# Nanobody mutants against a Planctomycetota response regulator receiver domain protein

Target sequence: MKESQPKRFDEAGSSGSSSGRQASVIVWDASPLSLLTLAGVLDTQGYRCVCARDSDSAMKTLEMGRQDLLVCDVGDDAAAALETIEKMRSVPSYEQLPAVMLADARWAGLEKKAEASYQPTRCLFKPIDPNSLIAVVDQVLWMPSLVSSHRRRGSRPSRPGWVSL

Starting nanobody, numbered sequentially along its chain: QVQLVESGGGLVQSGDSLRLSCTASGRTIDDYVMGWYRQAPGKRRELVADIFVLGGTMYADSVKGRFTISRDNTKDTVYLQMNSLKPEDTAVYYCNADHPREDPNYWGKGTQVTVSS

This is the structural model for those sequences.
Amino acid sequence: MKESQPKRFDEAGSSGSSSGRQASVIVWDASPLSLLTLAGVLDTQGYRCVCARDSDSAMKTLEMGRQDLLVCDVGDDAAAALETIEKMRSVPSYEQLPAVMLADARWAGLEKKAEASYQPTRCLFKPIDPNSLIAVVDQVLWMPSLVSSHRRRGSRPSRPGWVSL
Amino acid sequence: QVQLVESGGGLVQSGDSLRLSCTASGRTIDDYVMGWYRQAPGKRRELVADIFVLGGTMYADSVKGRFTISRDNTKDTVYLQMNSLKPEDTAVYYCNADHPREDPNYWGKGTQVTVSS
């Protein structure tokens, strides 16, 4: 039986009685049924979902409070997905916004373009089972910040706390 | 080691059509994302169109509806059909081959397209 609290791979040391802040996930999907399915899967894992059916609505979510992750079904327009992710990351405080792109097989090769241009970006190809989606979302939210070998600036950000038994 | 040779460039008038071809040798293109890029004098190289391994296509906004990318894997060739050409399309056009799981991209030497008004 899956616990509702967030799970983090390398998280340690939190002795507090509080769990970390609930992560807020933008779910962008032009298909209403697919959107509800995606949001439902993430909601069962304790993520707060903010739904959008087009790129303009997705952009507006950044003005409505802190967002921690974008999950985007690219549908028929992978260019629009990549462009919107870049635009979101041009907004102050969102330069490192993680993104997970969901794509059908005709977009094979998109993962390399996404990763080369839009770190931290992951691309998953349909069909995607719910457990695989959840695993990738968990990894992306808790991956260490991307640090090139050429950057040495202070200590790394503090890890989010989590409560163990 | 993939070698890419572009052809079909030239001087045309505004409103004309032109078809570019890019033929690969050394390896088949079946597993490559194939693309066309262009670079005008004094500007950075920009994406024109990509065609993904299983046929998804992506276009720059400036060419949507006018340009069409296609591939013929049996001839290891990718095409760019350019319709309703404008002077703003004047550039060197480069073919690109990008394997999803291998690091080196391959580039052709480019073919000049010049559109006069």
């Amino acid at each position: 039986m899956k616990e509702s609290q967030p799970k983090r791979f390398d998280e340690a040391g939190s002795s507090g009685s509080s769990s970390g802040r609930q992560a807020s996930v933008i779910v962008w999907d032009a298909s209403p049924l697919s959107l509800l399915t995606l949001a439902g899967v993430l909601d069962t894992q304790g993520y707060r979902c903010v739904c959008a059916r087009d790129s303009d609505s997705a952009m507006k979510t950044l003005e409505m409070g802190r967002q921690d992750l974008l999950v985007c079904d690219v549908g028929d327009d992978a260019a629009a997905a990549l462009e919107t992710i870049e635009k979101m990351r041009s907004v102050p405080s969102y330069e490192q916004l993680p993104a997970v792109m969901l794509a059908d097989a005709r977009w094979a090769g998109l993962e390399k373009k996404a990763e080369a241009s839009y770190q931290p970006t992951r691309c998953l190809f349909k069909p995607i089972d719910p457990n695989s989606l959840i695993a990738v979302v968990d990894q992306v939210l808790w991956m260490p910040s991307l640090v090139s070998s050429h950057r040495r600036r202070g200590s790394r950000p503090s890890r989010p706390g989590w409560v163990s038994l | 080691q993939v070698q890419l040779v572009e052809s079909g460039g030239g001087l045309v008038q505004s409103g004309d059509s032109l078809r570019l071809s890019c033929t690969a040798s050394g390896r088949t293109i079946d597993d490559y994302v194939m693309g066309w890029y262009r670079q005008a004098p004094g500007k950075r190289r920009e994406l024109v169109a990509d065609i993904f391994v299983l046929g998804g296509t992506m276009y720059a906004d400036s060419v949507k509806g006018r340009f069409t990318i296609s591939r013929d894997n049996t001839k290891d060739t990718v095409y760019l059909q350019m319709n309703s050409l404008k002077p703003e399309d004047t550039a060197v056009y480069y073919c690109n081959a990008d394997h999803p799981r291998e690091d080196p991209n391959y580039w052709g030497k480019g073919t000049q397209v010049t559109v006069s008004s």

All structures here are computed, as is every verdict on whether a mutation strengthens, weakens or maintains binding; none is measured.

## Mutant 1: G56Q and M58V

In the starting nanobody, the first template, Gly56 of CDR2 forms a main-chain hydrogen bond with the target's Arg106. Nearby Met58 lies against target residues Ala78, Ala79, Leu82 and Lys113.

The double mutant ranks far worse, and no reliable complex emerges. Glutamine may crowd a close backbone approach, or the shorter valine may fail to reach the patch that methionine covers.

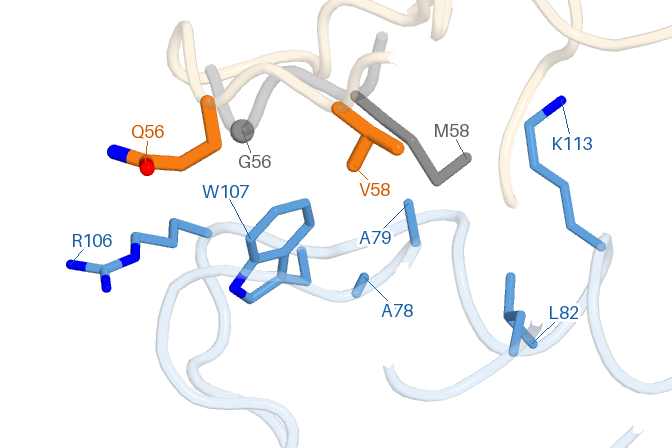
G56Q and M58V near Ala78, Ala79, Leu82, Arg106, Trp107 and Lys113, with old side chains in gray, new ones in orange and target residues in blue. These views use one predicted model apiece and draw its polar contacts as dashes; the description keeps to bonds found in a majority of the models.

## Mutant 2: N105Q

Asn105, in CDR3, only grazes the target's Lys112.

The ranking is essentially unchanged, and the template stays. Gln105 finds no lasting partner, and the binder's Met58 loses contact with target Lys113. This peripheral amide probably contributes little at either length.

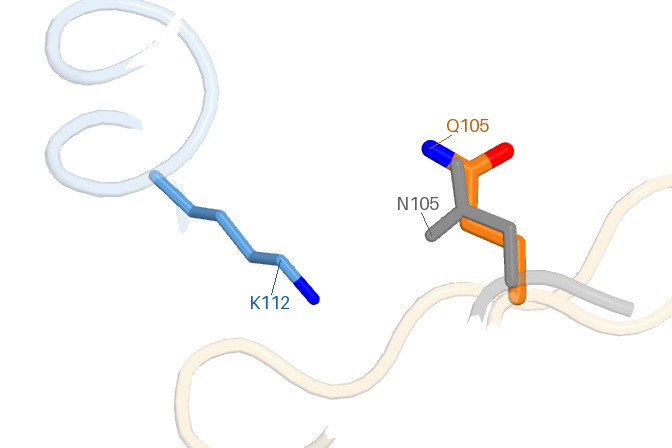
N105Q beside the target's Lys112.

## Mutant 3: L54W

Leu54 of CDR2 rests on Ala105 and Arg106 of the target.

With tryptophan here, the nanobody is predicted to bind much more weakly and cannot be placed with confidence. The large, rigid indole may be too bulky to fit beside this target loop.

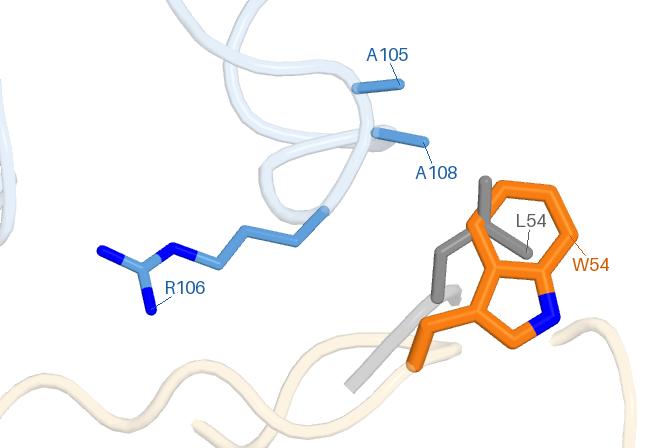
L54W with target residues Ala105, Arg106 and Ala108.

## Mutant 4: G56Q and E102D

Gly56, which hydrogen-bonds to target Arg106 through the backbone, again becomes glutamine. In CDR3, Glu102, whose backbone bonds to target Lys112, is shortened to aspartate.

This pair ranks far below the template, with no dependable binding geometry. Sharing G56Q with mutant 1 casts suspicion on the glutamine, although neither mutant tests it alone.

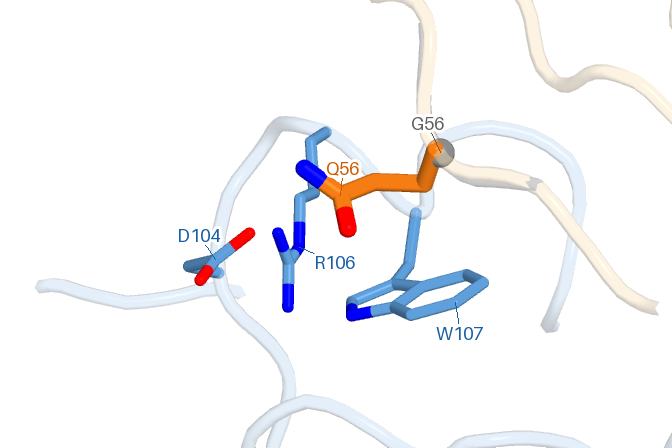
G56Q, overlaid on the template's pose, near target Asp104, Arg106 and Trp107.

## Mutant 5: F52K and L54I

Phe52 of CDR2 sits against the target's Trp107, Gly109, Leu110 and Lys113, while Leu54 touches target Ala105 and Arg106.

Predicted binding is much weaker, and the docking becomes uncertain. Lysine replaces an aromatic face with a positive charge near target Lys113, a plausible cause, though the β-branched isoleucine could also contribute.

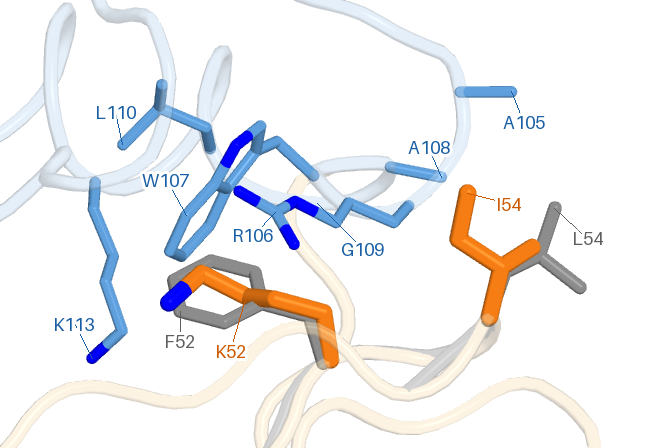
F52K and L54I, overlaid on the template's pose, with target Ala105 to Leu110 and Lys113.

## Mutant 6: D98Y

Asp98 in CDR3 lies against the target's Lys112 and forms a salt bridge with it.

The mutant ranks better and becomes the template. Tyr98 hydrogen-bonds to the backbone of target Gly109 and packs against both Gly109 and Lys112. Elsewhere, the binder's framework Lys64 gains a salt bridge to target Asp77, while the Phe52 contact with target Lys113 and the Gly56 bond to target Arg106 disappear. A ring that covers the glycine and the lysine's aliphatic stem, with an added hydrogen bond, seems worth more than the original charge pair.

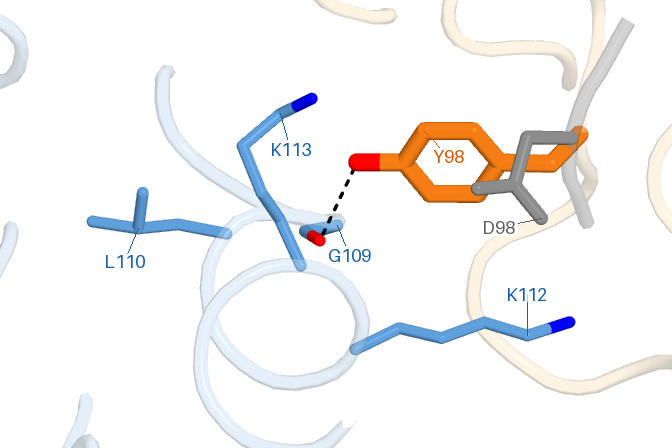
D98Y among target residues Gly109, Leu110, Lys112 and Lys113.

## Mutant 7: G56A and R101D

In the new template, Gly56 only brushes the target's Arg106 and Trp107, and Arg101 of CDR3 has no persistent target contact.

Together the mutations are predicted to tighten binding, and both are carried forward. Ala56 packs against Arg106 and Trp107, and the binder's Phe52 gains contact with target Ala108. Asp101 lies near the similarly charged target Glu111, which would not be expected to help. The added methyl group may fill a small gap, but neither mutation is tested separately.

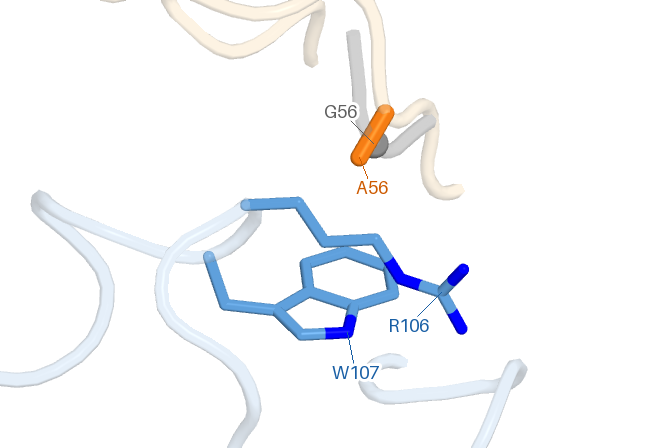
G56A next to the target's Arg106 and Trp107.

## Mutant 8: P100T

Pro100 of CDR3 sits on the target's Ala108 and Gly109.

Threonine ranks far worse. It makes only glancing contact with target Ala108, Gly109, Glu111 and Lys112. The binder also loses the hydrogen bonds from Tyr98 to target Gly109 and from the His99 backbone to target Lys112, along with Phe52's contact with Ala108. Proline probably both fits this surface and holds CDR3 in a shape that positions its neighbours.

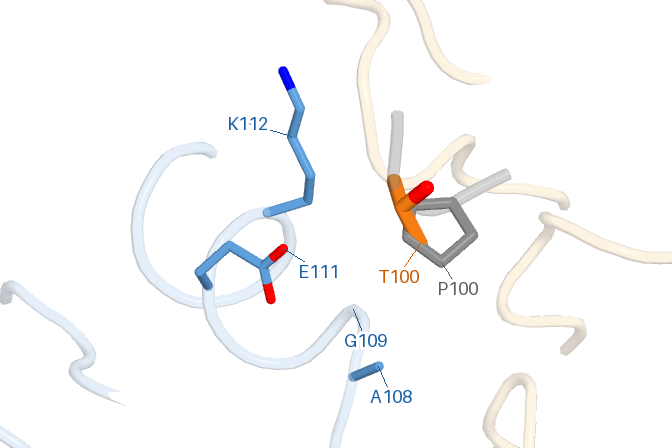
P100T facing target Ala108, Gly109, Glu111 and Lys112.

## Mutant 9: P104L

Pro104, further along CDR3, does not consistently touch the target.

The leucine mutant is predicted to bind far more weakly. Leu104 also stays clear of the target, yet Tyr98 loses both its packing and its hydrogen bond with target Gly109, and His99 loses its bond to target Lys112. The effect appears indirect, perhaps because this proline restrains the loop that carries them.

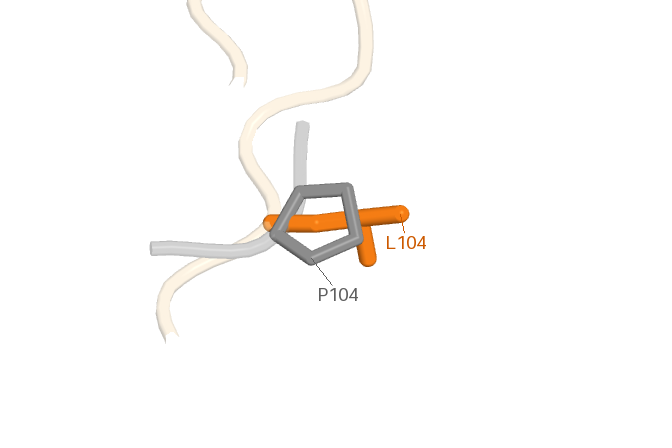
P104L, with no target residue near enough to be drawn.

## Mutant 10: Y98D and P100T

Tyr98, which bonds to target Gly109 and lies against Gly109 and Lys112, reverts to aspartate. Pro100, resting on target Ala108 and Gly109, again becomes threonine.

The result ranks much worse than the template. The binder's Asp98 and Asp103 both form salt bridges with Lys112, but Thr100 merely skims the surface, Phe52 leaves target Ala108, and Met58 leaves target Lys113. P100T is already damaging alone, and the added charge pairs evidently do not make up for the lost packing.

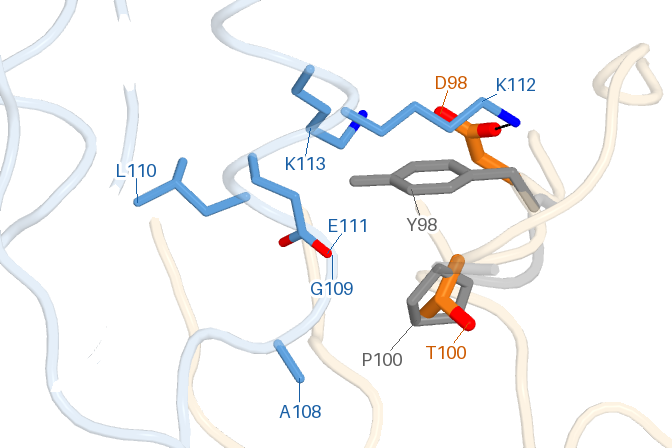
Y98D and P100T along the target stretch from Ala108 to Lys113.

## Mutant 11: L54S

At this stage, Leu54 of CDR2 packs against the target's Arg106.

Serine is predicted to bind more tightly, and this mutant becomes the template. Ser54 keeps the packing and adds a hydrogen bond to the Arg106 backbone. A small polar side chain apparently suits this loop better than leucine or the tryptophan of mutant 3.

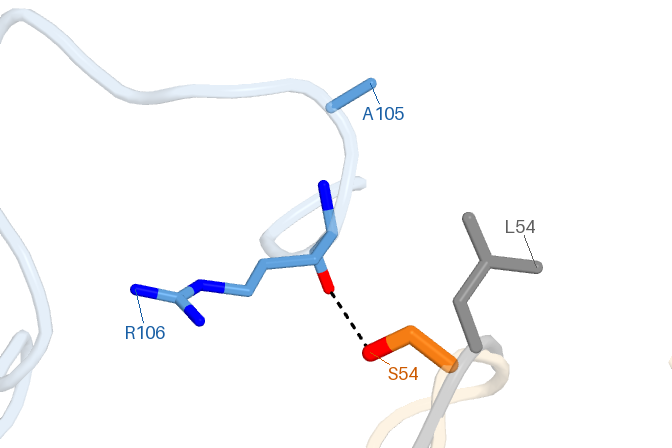
L54S beside target Ala105 and Arg106.

## Mutant 12: D50Y and P100N

Asp50 of CDR2 forms a salt bridge with the target's Lys113, and Pro100 covers target Ala108 and Gly109.

The ranking falls steeply, and the model offers no trustworthy arrangement of the two chains. Tyrosine removes the charge pair and adds bulk, while asparagine removes the proline's restraint. Either could be responsible, though the second echoes mutant 8.

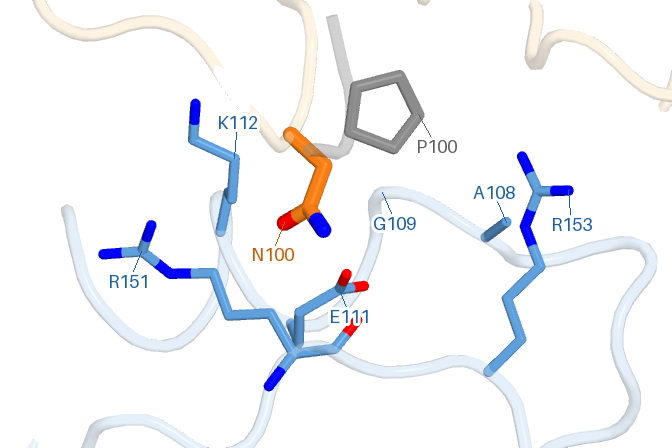
P100N, overlaid on the template's pose, near target Ala108, Gly109, Glu111, Lys112, Arg151 and Arg153.

## Mutant 13: S54K and Y98W

Ser54 touches target Arg106 and bonds to its backbone. Tyr98 likewise bonds to the backbone of target Gly109 while lying against Gly109 and Lys112.

Much weaker binding is predicted. Lys54 still touches Arg106, and Trp98 spans target Gly109, Lys112 and Lys113, but both hydrogen bonds are gone. The binder's Ala56 picks up contact with Arg106, while Pro100 loses target Ala108. Losing the two hydroxyl groups may explain the drop, as may placing lysine beside arginine; the mutations' shares cannot be separated.

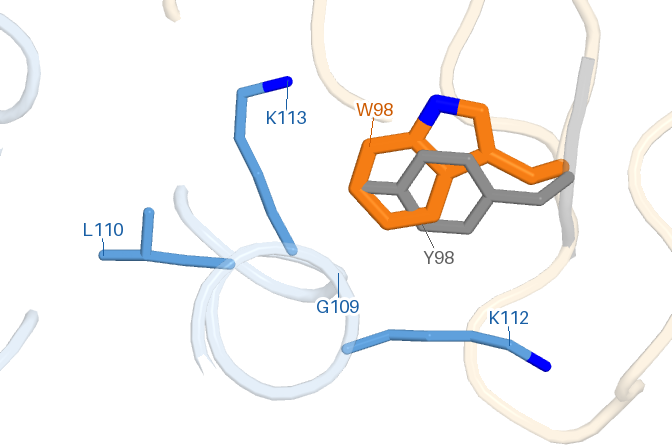
Y98W with target Gly109, Leu110, Lys112 and Lys113.

## Mutant 14: F52L and P100H

Phe52 now contacts the whole target stretch from Trp107 to Leu110, and Pro100 shares Ala108 and Gly109 with it.

This combination ranks far worse and yields no convincing complex. Leucine remains hydrophobic but lacks a flat ring, and histidine is larger and less constrained than proline. Both alter the cover over the same small target residues, so the cause is ambiguous.

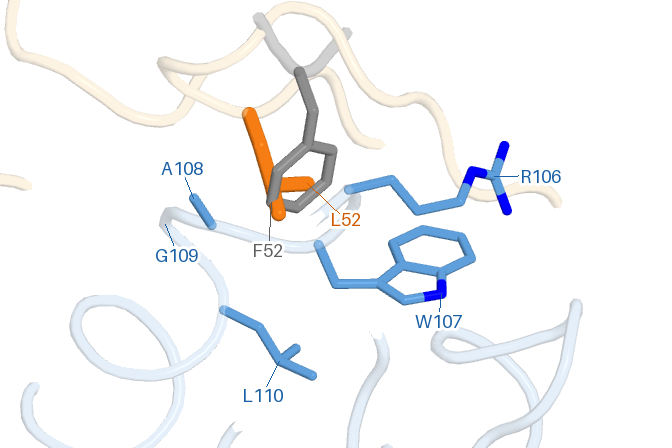
F52L against target residues Arg106 to Leu110.

## Mutant 15: F52Y and S54E

Phe52 lies along target Trp107 to Leu110, and Ser54 holds target Arg106 through packing and a hydrogen bond to its backbone.

The mutant is predicted to bind much more weakly. Tyr52 keeps all of phenylalanine's partners, whereas Glu54 loses the hydrogen bond and hardly reaches Arg106, despite their opposite charges. The contacts point toward position 54, but a cost from the tyrosine hydroxyl cannot be excluded.

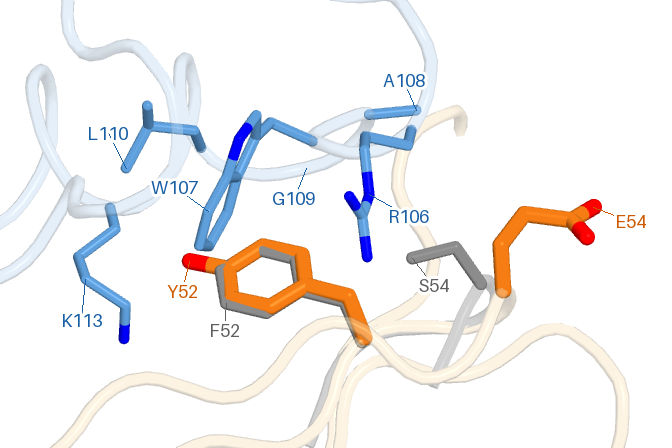
F52Y and S54E with target Arg106 to Leu110 and Lys113.

## Mutant 16: A56W

Ala56 of CDR2 rests against the target's Trp107.

Tryptophan ranks far worse, leaving the nanobody without a well-defined position on the target. The site probably has room for a methyl group but little more, which also fits the two glutamine mutants.

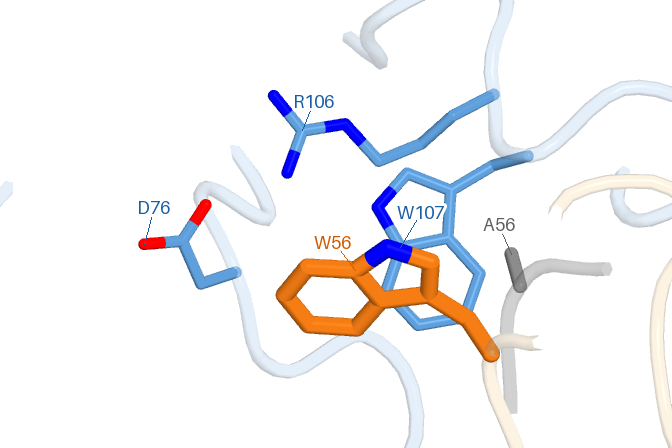
A56W near target Asp76, Arg106 and Trp107.

## What the predictions favor for this target

The best design is mutant 11, which carries L54S, G56A, D98Y and R101D. It ranks far better than the starting nanobody, and its interface is predicted with confidence.

Final sequence: QVQLVESGGGLVQSGDSLRLSCTASGRTIDDYVMGWYRQAPGKRRELVADIFVSGATMYADSVKGRFTISRDNTKDTVYLQMNSLKPEDTAVYYCNAYHPDEDPNYWGKGTQVTVSS

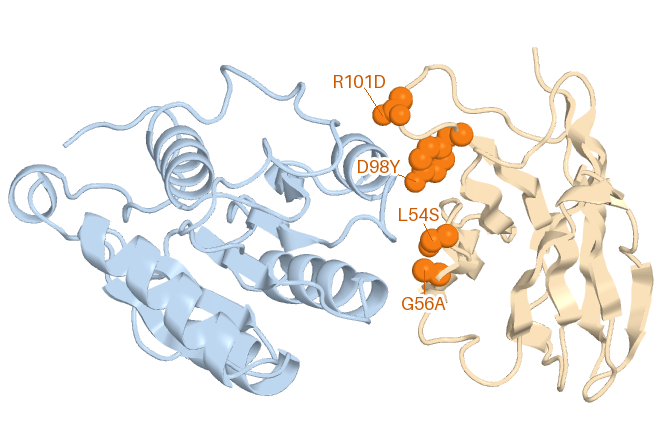
The final complex, with the target in pale blue, the binder in pale orange and side chains that differ from the start as orange spheres.

The modelled interface centres on the target's Arg106 to Lys113, a loop leading into a helix. In CDR2, the predictions favor a small hydrogen-bonding serine at 54 against target Arg106 and a small residue at 56 against target Trp107. The binder's Phe52 covers target Trp107 to Leu110, and Met58 reaches target Ala78, Ala79, Leu82, Trp107 and Lys113. Both are best retained, although they were changed only in double mutants.

In CDR3, the predictions favor tyrosine at 98, packing on target Gly109 and Lys112 and bonding to the Gly109 backbone. They also favor prolines at 100 and 104, which probably shape the loop so that the backbones of His99 and Glu102 can bond to target Lys112.

Around this core, the binder's Asp50 and Tyr37 engage target Lys113, and Lys64 pairs with target Glu83. Binder Asp61 sits near that same glutamate, a possible repulsion that remains untested.

The changes to avoid are bulky side chains at 54 or 56, replacement of either proline, and trading close packing and hydrogen bonds to the target's backbone for extra charge pairs.